The target is a PsbP C-terminal domain-containing protein from Gammaproteobacteria; the binder is a minibinder of 64 residues. Every structure and every verdict on binding below is calculated by a model, and nothing here is measured.

Target: MKKLKALILGLVGASSVASAEVEMKYYPSAGDVFEVQAPADWQQNANSDYLSISSPDGRVSITASAYSKEGGSLQEFAEYRFSSVQDFYTPQTEVRSIESGVLREYEGVWPGESVPTYYAVAAVEVGKAFVSVTVVTDRKDYDENKPMYIKIFETIKLNS

Starting design: MFRKRYERLSEAQIADIRRFLAEAAKEPDGDEIVEKFPGPLSRYIDPSIIAVLYYLYNRFKRRR

Modelled complex:
Amino acid sequence: MKKLKALILGLVGASSVASAEVEMKYYPSAGDVFEVQAPADWQQNANSDYLSISSPDGRVSITASAYSKEGGSLQEFAEYRFSSVQDFYTPQTEVRSIESGVLREYEGVWPGESVPTYYAVAAVEVGKAFVSVTVVTDRKDYDENKPMYIKIFETIKLNS
Amino acid sequence: MFRKRYERLSEAQIADIRRFLAEAAKEPDGDEIVEKFPGPLSRYIDPSIIAVLYYLYNRFKRRR
Repeated sequence: MKKLKALILGLVGASSVASAEVEMKYYPSAGDVFEVQAPADWQQNANSDYLSISSPDGRVSITASAYSKEGGSLQEFAEYRFSSVQDFYTPQTEVRSIESGVLREYEGVWPGESVPTYYAVAAVEVGKAFVSVTVVTDRKDYDENKPMYIKIFETIKLNS
Repeated sequence: MFRKRYERLSEAQIADIRRFLAEAAKEPDGDEIVEKFPGPLSRYIDPSIIAVLYYLYNRFKRRR
């Protein structure tokens, strides 16, 4: 009895030194088509066609939307999503690979504002679908929490 | 073939949305007001922009 508990705690202890402590859960899209993993205490906003969640303090906003991939490649989908970014956002990175997708990061100032926002767009392949995920936050939050956002992009689940 | 087509926001729309969010942030029921936006326009506004709108709204609330 104690040996199994001690082994589990030992392995978890060693593993958790390098891993995130934040409890995560899956949030379902409208119609339960796909789910996005994010911190368990976040809030889901009402919507009809996409998933929208916000951190409790409102400093982070995430939306996600699924697309049929009929006739298109991930590269074509990614180009479509990156081309839709508003002109006042400036690329901060090249397109970079992540598991099952690509990511590009932008920063810009919404016209009439003075404080920049950080805007990360991921385009990922999930089973039969492509999913576009956008994270909006400030630069400091993104830099500090980028591993969590990458995990979110890489863990999207399609509900067949 | 990506059937979801979203229009780019014009300068006038950007200004109107900013004003709308700033006004909503002053209201006691601002969260409900913003949650109903964009209403019938939801299929024309890119969800990536919706993420920005919630971010901006919440920033306006924190400045109060």

The site on the target has three parts. A helix offers F77, Y80 and R81, with acidic E76 beside them. Strands offer small or polar residues such as S61, T63 and T134, along with Y119 and V136. Loops offer W110, P111 and E113, plus D87 and F88. The starting design is the first incumbent. A step's substitutions carry forward only if the step produces a new incumbent.

## Step 1: positions 1, 4 and 51

Predict the consequence for target engagement of three substitutions: M to N at position 1 and K to V at position 4, both in the binder's N-terminal loop, and A to R at position 51 in its helix 4.

Prediction: probably much weaker engagement; the incumbent stays. In the incumbent, A51 nestles against the target's S61, T63 and V136, and K4 hydrogen-bonds to S65. The variant's modelled placement is too uncertain to read new contacts. A likely problem is fitting a large, charged arginine where a small alanine sat, though the step isolates no substitution.

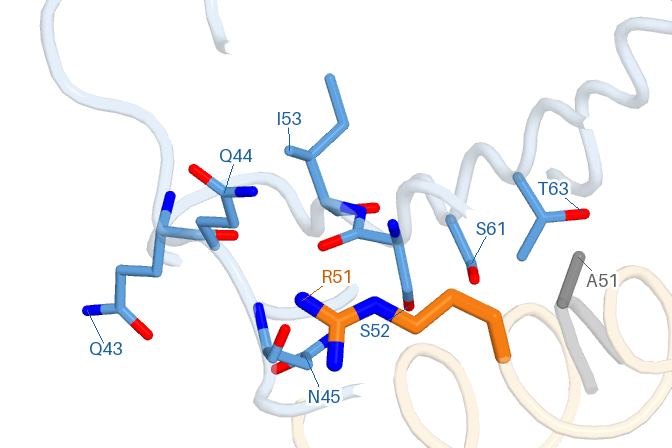
Close-up of A to R at position 51, laid onto the earlier design's pose, near the target's N45, S61 and T63; old side chain gray, new one orange, target blue. Throughout, dashed lines are the polar contacts of just the one model drawn; the text goes by what most predictions agree on, which may be fewer bonds.

## Step 2: positions 2, 48 and 52

Is this variant a gain or a loss for binding: F to P at position 2 in the loop, with S to A at position 48 and V to A at position 52 in helix 4?

Prediction: seemingly a loss, so the incumbent stays. F2 packs against the target's E76, F77, Y80 and F130; P2 keeps no steady contact. A48 loses hydrogen bonds to R81 and T134, and A52 loses Y119. Giving up an aromatic side chain in an aromatic pocket plausibly contributes.

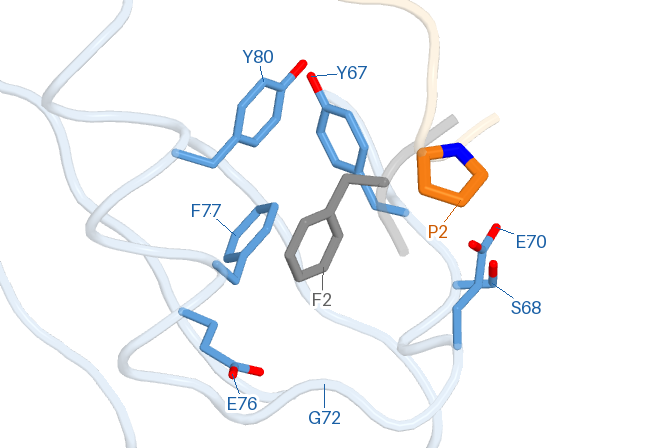
Close-up of F to P at position 2, with the target's E76, F77 and Y80.

## Step 3: positions 17, 52 and 54

How does the incumbent compare in predicted affinity with a variant carrying I to R at position 17 in helix 1, and V to I at position 52 and Y to M at position 54 in helix 4?

Prediction: the variant falls far short of the incumbent, which stays. The binder shifts on the target. F2 leaves F77, Y80 and F130, M54 has only slight contacts where Y54 packed on N45, and I52 trades V136 for Y89. The contacts show the shift but not which substitution causes it.

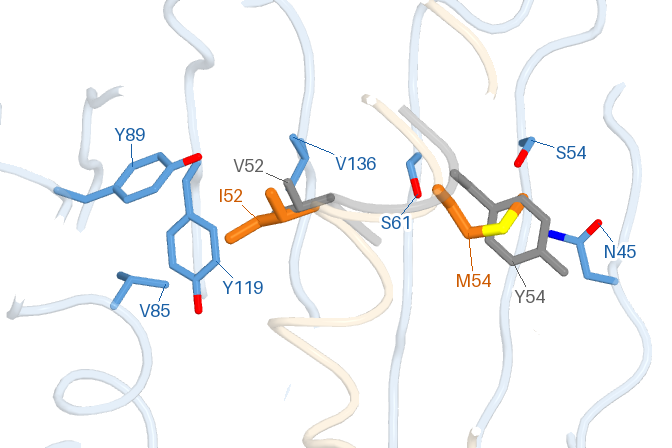
Close-up of V to I at position 52 and Y to M at position 54, with the target's N45, Y89, Y119 and V136.

## Step 4: positions 4 and 8

Tell me plainly whether K to E at position 4 and R to L at position 8, both in the N-terminal loop, help or harm the binder's binding.

Prediction: neither, really; the incumbent stays. E4 keeps only a backbone hydrogen bond to the target's Y80. R8 had a salt bridge with D87, while L8 packs on S84 and Q86 instead. The new nonpolar packing may offset the lost charge pairing.

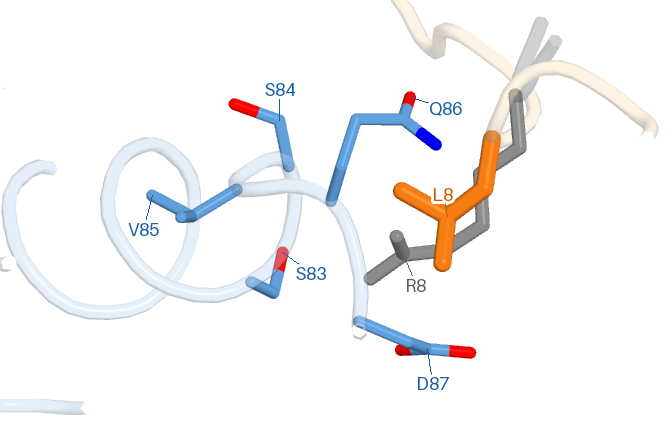
Close-up of R to L at position 8, with the target's S84, Q86 and D87.

## Step 5: positions 4 and 52

Do K to F at position 4 in the loop and V to L at position 52 in helix 4 undermine what the incumbent already does well against the target?

Prediction: no, the variant keeps pace, without replacing the incumbent. F4 loses all of K4's steady contacts, and S48 loses its hydrogen bonds to the target's R81 and T134. L52, however, reaches F88 and Y89 while keeping W110 and V136. The larger nonpolar side chain may compensate.

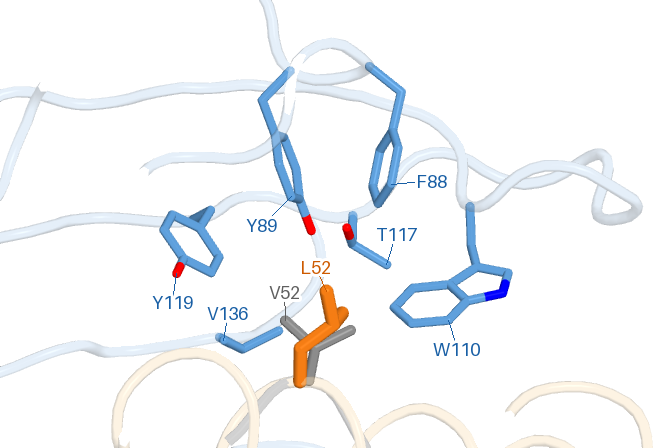
Close-up of V to L at position 52, with the target's F88, Y89, W110 and V136.

## Step 6: positions 2, 49 and 55

Predict the consequence for engagement of F to Q at position 2 in the loop, with I to E at position 49 and Y to H at position 55 in helix 4.

Prediction: probably much weaker engagement; the incumbent stays. Q2 loses the aromatic cluster around the target's F77. E49 gives up packing on Q86 and W110 for a hydrogen bond to Y119. H55 keeps most of its neighbors. Swapping nonpolar side chains for polar ones beside aromatic residues is a plausible cause.

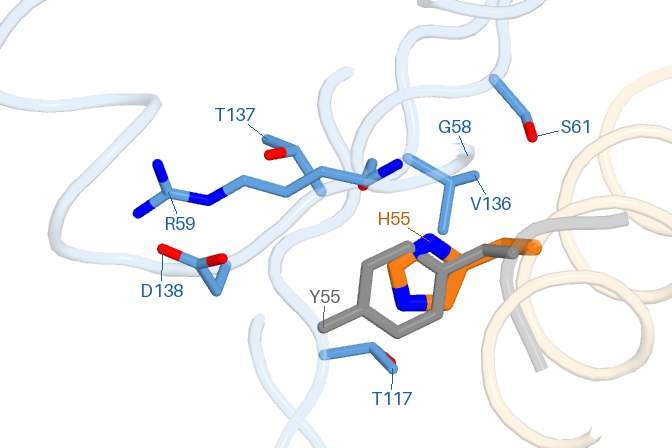
Close-up of Y to H at position 55, with the target's R59, T117, V136 and T137.

## Step 7: positions 46 and 55

Is D to F at position 46, in the loop before helix 4, together with Y to F at position 55 in that helix, a gain or a loss for binding?

Prediction: seemingly a loss, and a large one; the incumbent stays. D46 forms a salt bridge with the target's R81 and a hydrogen bond to S84. F46 only packs there. F55 packs on the same residues as Y55 did. Losing a negative charge opposite arginine may matter, but the pair is untested separately.

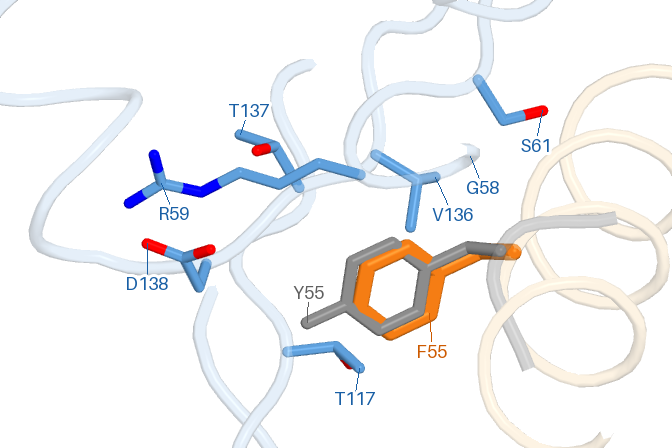
Close-up of Y to F at position 55, with the target's R59, T117, V136 and T137.

## Step 8: positions 9, 35 and 53

How does a variant with L to A at position 9 in the loop, E to V at position 35 in helix 2 and L to F at position 53 in helix 4 compare with the incumbent in predicted affinity?

Prediction: it falls far short, and the incumbent stays. There, L9 packs on the target's W110 and E35 on A46. The model gives the variant no dependable placement, so its contacts cannot explain the result. A smaller nonpolar surface at position 9 is one possible factor.

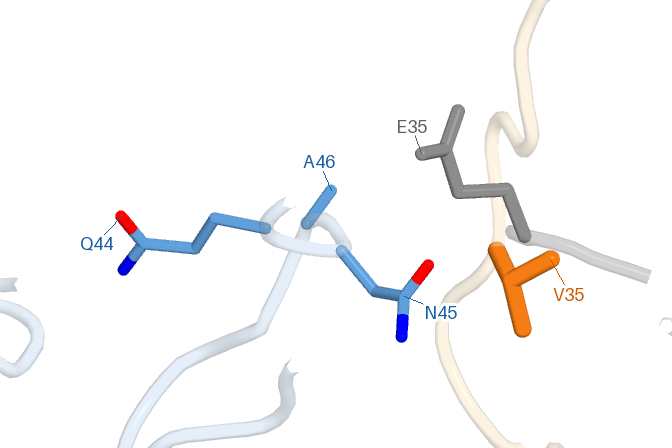
Close-up of E to V at position 35, with the target's Q44, N45 and A46.

## Step 9: positions 8, 58 and 59

Tell me plainly whether R to E at position 8 in the loop, with N to D at position 58 and R to E at position 59 in helix 4, helps or harms binding.

Prediction: harms, severely; the incumbent stays. R8 pairs with the target's D87, and R59 hydrogen-bonds to the backbone of V115. No reliable pose emerges for the variant. Placing a negative E8 near negative D87 would be expected to cause repulsion, though all three substitutions add negative charge.

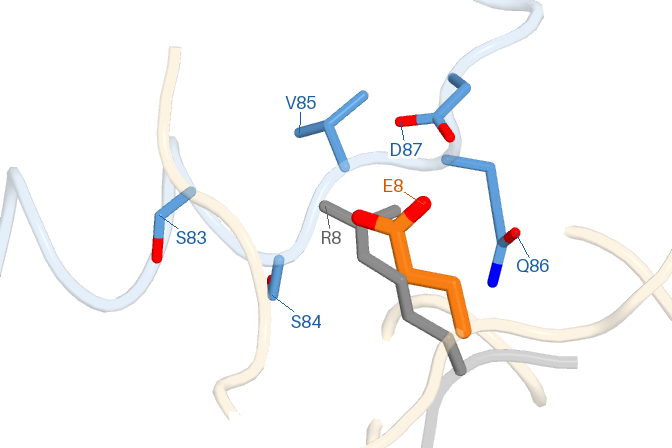
Close-up of R to E at position 8, laid onto the earlier design's pose, with the target's S83, V85 and D87.

## Step 10: positions 9, 18 and 60

Do L to Q at position 9 in the loop, R to Y at position 18 in helix 1 and F to T at position 60 in helix 4 undermine the incumbent's hold on the target?

Prediction: yes, they undermine it, and the incumbent stays. Q9 loses W110, and T60 loses F60's packing on E113. Y18 still touches W110 and E113 but forfeits the salt bridge with E113. Losing that charge pairing is a reasonable partial explanation.

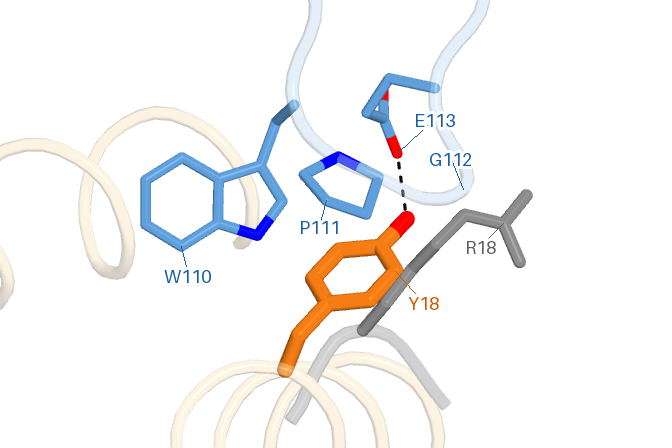
Close-up of R to Y at position 18, with the target's W110, G112 and E113.

## Step 11: positions 18, 49 and 52

Predict the consequence for engagement of R to T at position 18 in helix 1, with I to T at position 49 and V to Y at position 52 in helix 4.

Prediction: probably weaker engagement; the incumbent stays. T18 keeps a hydrogen bond to the target's W110 but loses the salt bridge with E113. T49 loses Q86. Y52 keeps V52's contacts and adds T117, yet this does not rescue the variant. The short, uncharged T18 cannot replace arginine's charge pairing, a likely contributor.

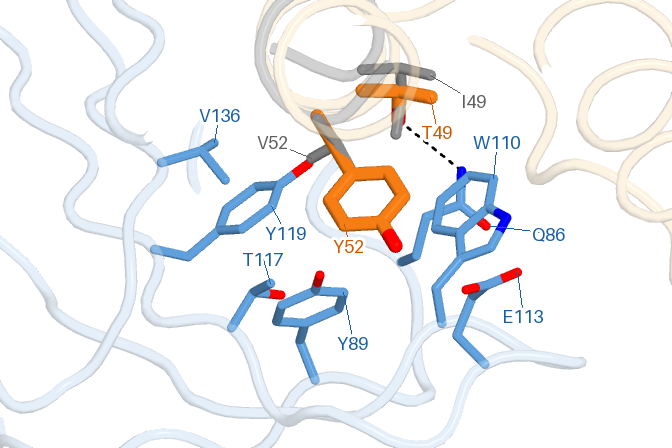
Close-up of V to Y at position 52 and I to T at position 49, with the target's Q86, W110, T117 and Y119.

## Step 12: positions 14 and 54

Is I to L at position 14 in helix 1, with Y to R at position 54 in helix 4, a gain or a loss for binding?

Prediction: seemingly a gain. Both substitutions carry forward in a new incumbent. L14 keeps I14's packing on the target's F88, W110 and P111, and adds Q86 and a backbone hydrogen bond to W110. R54 still packs on N45 and gains a hydrogen bond to S52. Position 14 stays nonpolar while position 54 gains a polar partner, which may help; the pair shares the credit.

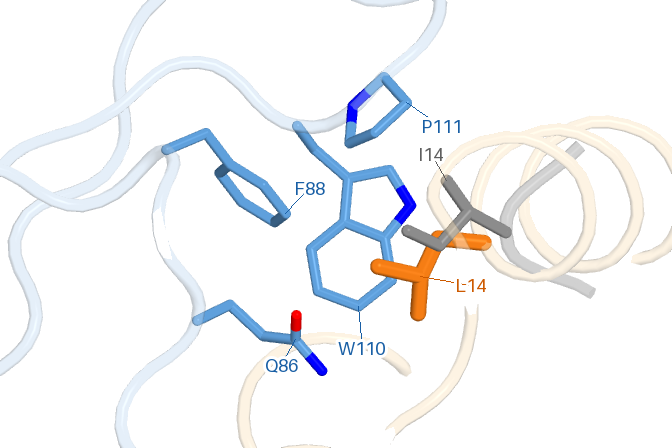
Close-up of I to L at position 14, with the target's Q86, F88, W110 and P111.

## Step 13: positions 14, 43 and 47

How does the incumbent compare in predicted affinity with a variant carrying L to S at position 14 in helix 1, R to E at position 43 in helix 3 and P to R at position 47 in helix 4?

Prediction: the variant falls short, and the incumbent stays. S14 still touches F88, W110 and P111 but loses Q86. R47 exchanges P47's contacts with the target's Y50 and T63 for D49. Serine's smaller, more polar side chain probably suits the nonpolar patch less well.

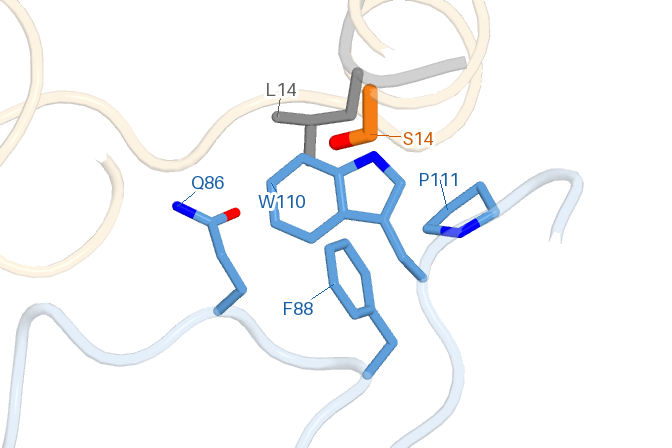
Close-up of L to S at position 14, with the target's Q86, F88, W110 and P111.

## Step 14: positions 1, 51 and 60

Tell me plainly whether M to H at position 1 in the loop, with A to K at position 51 and F to L at position 60 in helix 4, helps or harms binding.

Prediction: harms, severely; the incumbent stays. A51 sits against the target's T63 and V136, and F60 against E113. The variant's pose is again too doubtful to interpret. As with arginine in step 1, a long charged side chain at position 51 may be hard to accommodate.

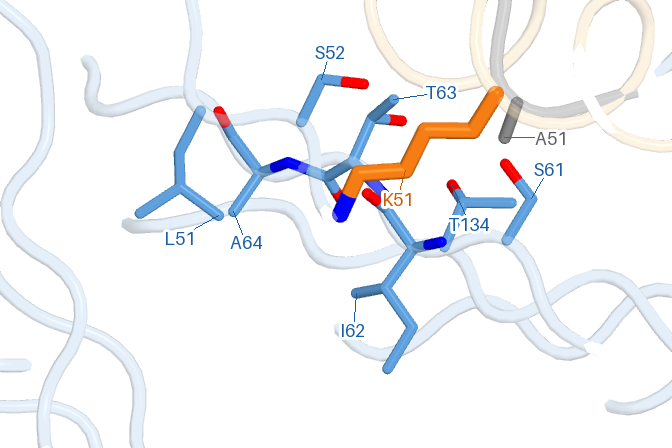
Close-up of A to K at position 51, laid onto the earlier design's pose, with the target's S61, T63 and T134.

## Step 15: positions 3, 8 and 53

Do R to W at position 3 and R to K at position 8, both in the loop, and L to F at position 53 in helix 4 undermine what the incumbent does well?

Prediction: no, they build on it. All three carry forward in a new incumbent. R3 pairs with the target's E70; W3 instead packs among Y67, F77, Y80 and F130, taking over ground F2 gives up. K8 has a salt bridge with D87, and F53 still packs on W110. An aromatic side chain among aromatic residues is a plausible advantage, though the credit is shared.

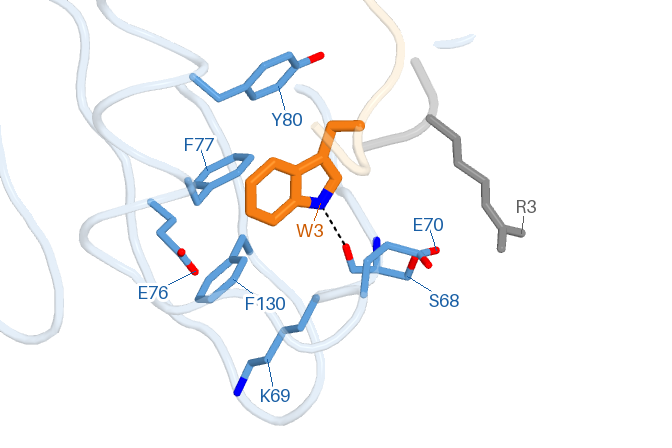
Close-up of R to W at position 3, with the target's K69, E76, F77, Y80 and F130.

## Step 16: positions 6, 48 and 60

Predict the consequence for engagement of Y to F at position 6 in the loop, with S to Y at position 48 and F to A at position 60 in helix 4.

Prediction: probably much weaker engagement; the incumbent stays. F6 loses Y6's hydrogen bond to the target's Y67. Y48 loses S48's bonds to R81 and T134, and A60 loses E113. Tyrosine's bulk at position 48 may disturb the fit, since P47 and A51 nearby also lose contacts.

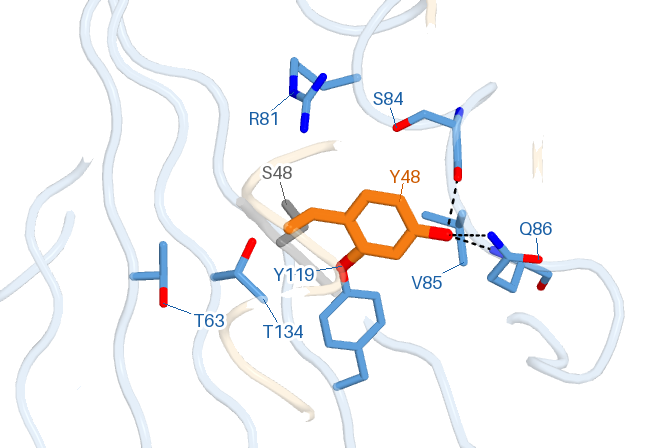
Close-up of S to Y at position 48, with the target's R81, Y119 and T134.

## Step 17: positions 14, 15 and 49

Is the variant with L to M at position 14 and A to L at position 15, both in helix 1, and I to K at position 49 in helix 4 a gain or a loss for binding?

Prediction: seemingly neither; a wash, so the incumbent stays. M14 keeps L14's contacts, and L15 packs on the target's P111. K49 gives up Q86 and W110 for a salt bridge with D87, while K8 loses its bonds to S83 and V85. Methionine is also nonpolar, which fits its tolerance here.

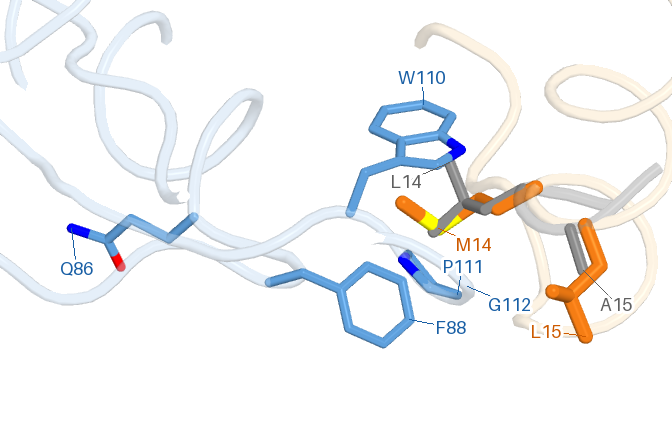
Close-up of L to M at position 14 and A to L at position 15, with the target's F88, W110 and P111.

## Step 18: positions 3, 8 and 35

How does a variant with W to N at position 3 and K to L at position 8 in the loop, and E to M at position 35 in helix 2, compare with the incumbent in predicted affinity?

Prediction: it falls short, and the incumbent stays. N3 barely reaches Y80, losing the rest of W3's aromatic surroundings. L8 packs on S84 and Q86 but drops the salt bridge with D87. M35 still packs on A46. The loss of W3's large aromatic surface is a likely contributor.

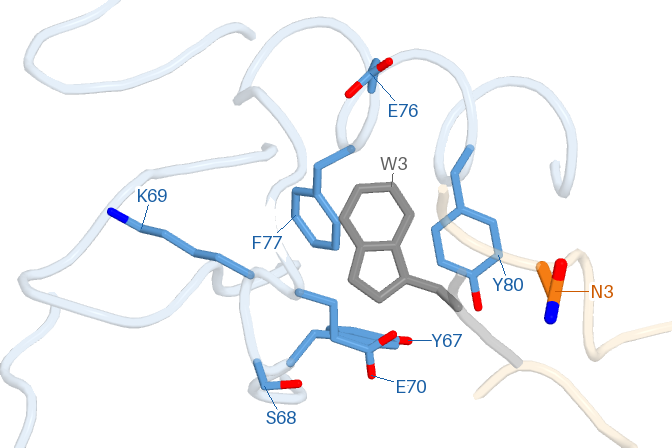
Close-up of W to N at position 3, with the target's Y67, K69, F77 and Y80.

## Step 19: positions 2, 9 and 49

Tell me plainly whether F to K at position 2 and L to P at position 9 in the loop, with I to K at position 49 in helix 4, help or harm binding.

Prediction: harms, severely; the incumbent stays. K2 loses F2's packing on the target's E70, and P9 loses L9's backbone hydrogen bond to Q86. K49 now packs on F88. Since K49 also appears in the neutral step 17, it is unlikely to be the whole cause; rigid proline at position 9 is one suspect.

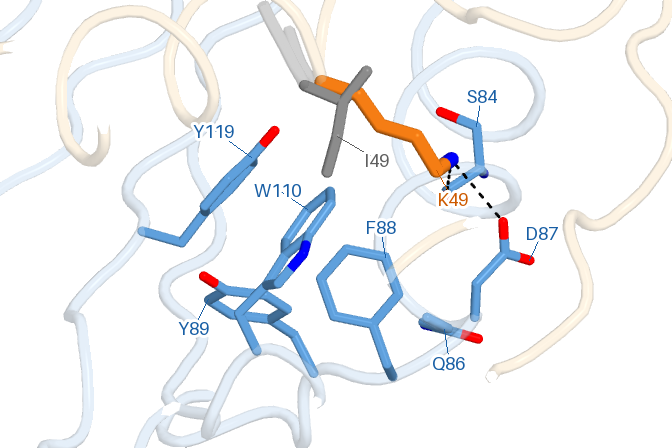
Close-up of I to K at position 49, with the target's S84, D87, F88 and W110.

## The overall best

The overall best is the incumbent from step 15. It is predicted to bind better than the starting design, from which it differs by R to W at position 3, R to K at position 8, I to L at position 14, L to F at position 53 and Y to R at position 54.

Final design: MFWKRYEKLSEAQLADIRRFLAEAAKEPDGDEIVEKFPGPLSRYIDPSIIAVFRYLYNRFKRRR

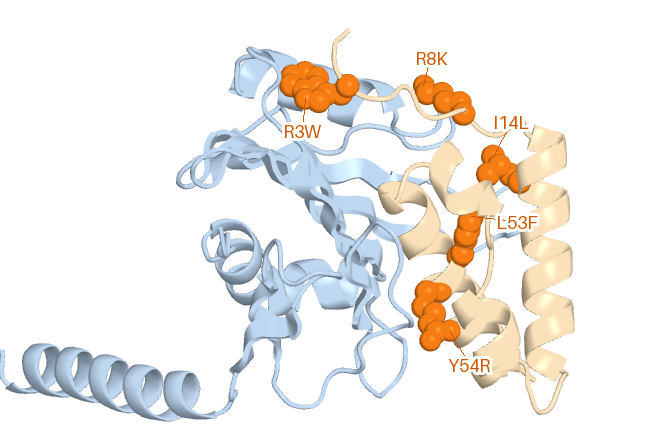
The whole final complex, target pale blue and binder pale orange, with the side chains that differ from the start as orange spheres.

## What this target wants from a binder

The predictions favor a large aromatic side chain at position 3, facing the target's F77, Y80 and F130. They favor a nonpolar one at position 14, against F88, W110 and P111: leucine and methionine both hold up, while serine appears only in a losing group.

Position 51 seems to want something small beside S61, T63 and V136, since arginine and lysine both fall in heavily losing groups. Near D87, position 8 accepts lysine or arginine. Leucine there gives mixed results, and glutamate is best avoided. R18 opposite E113 and D46 opposite R81 look worth keeping, as every replacement tried coincides with a loss.

Other positions are more forgiving or less clear. Position 4 tolerates glutamate and phenylalanine, so its side chain seems dispensable. Phenylalanine at position 53 appears in both a losing and a winning group, so its own effect is unknown. Replacements at positions 2, 9 and 60 always accompany losses, which favors leaving F2, L9 and F60 alone. Most substitutions were tested together, so these are leads rather than rules.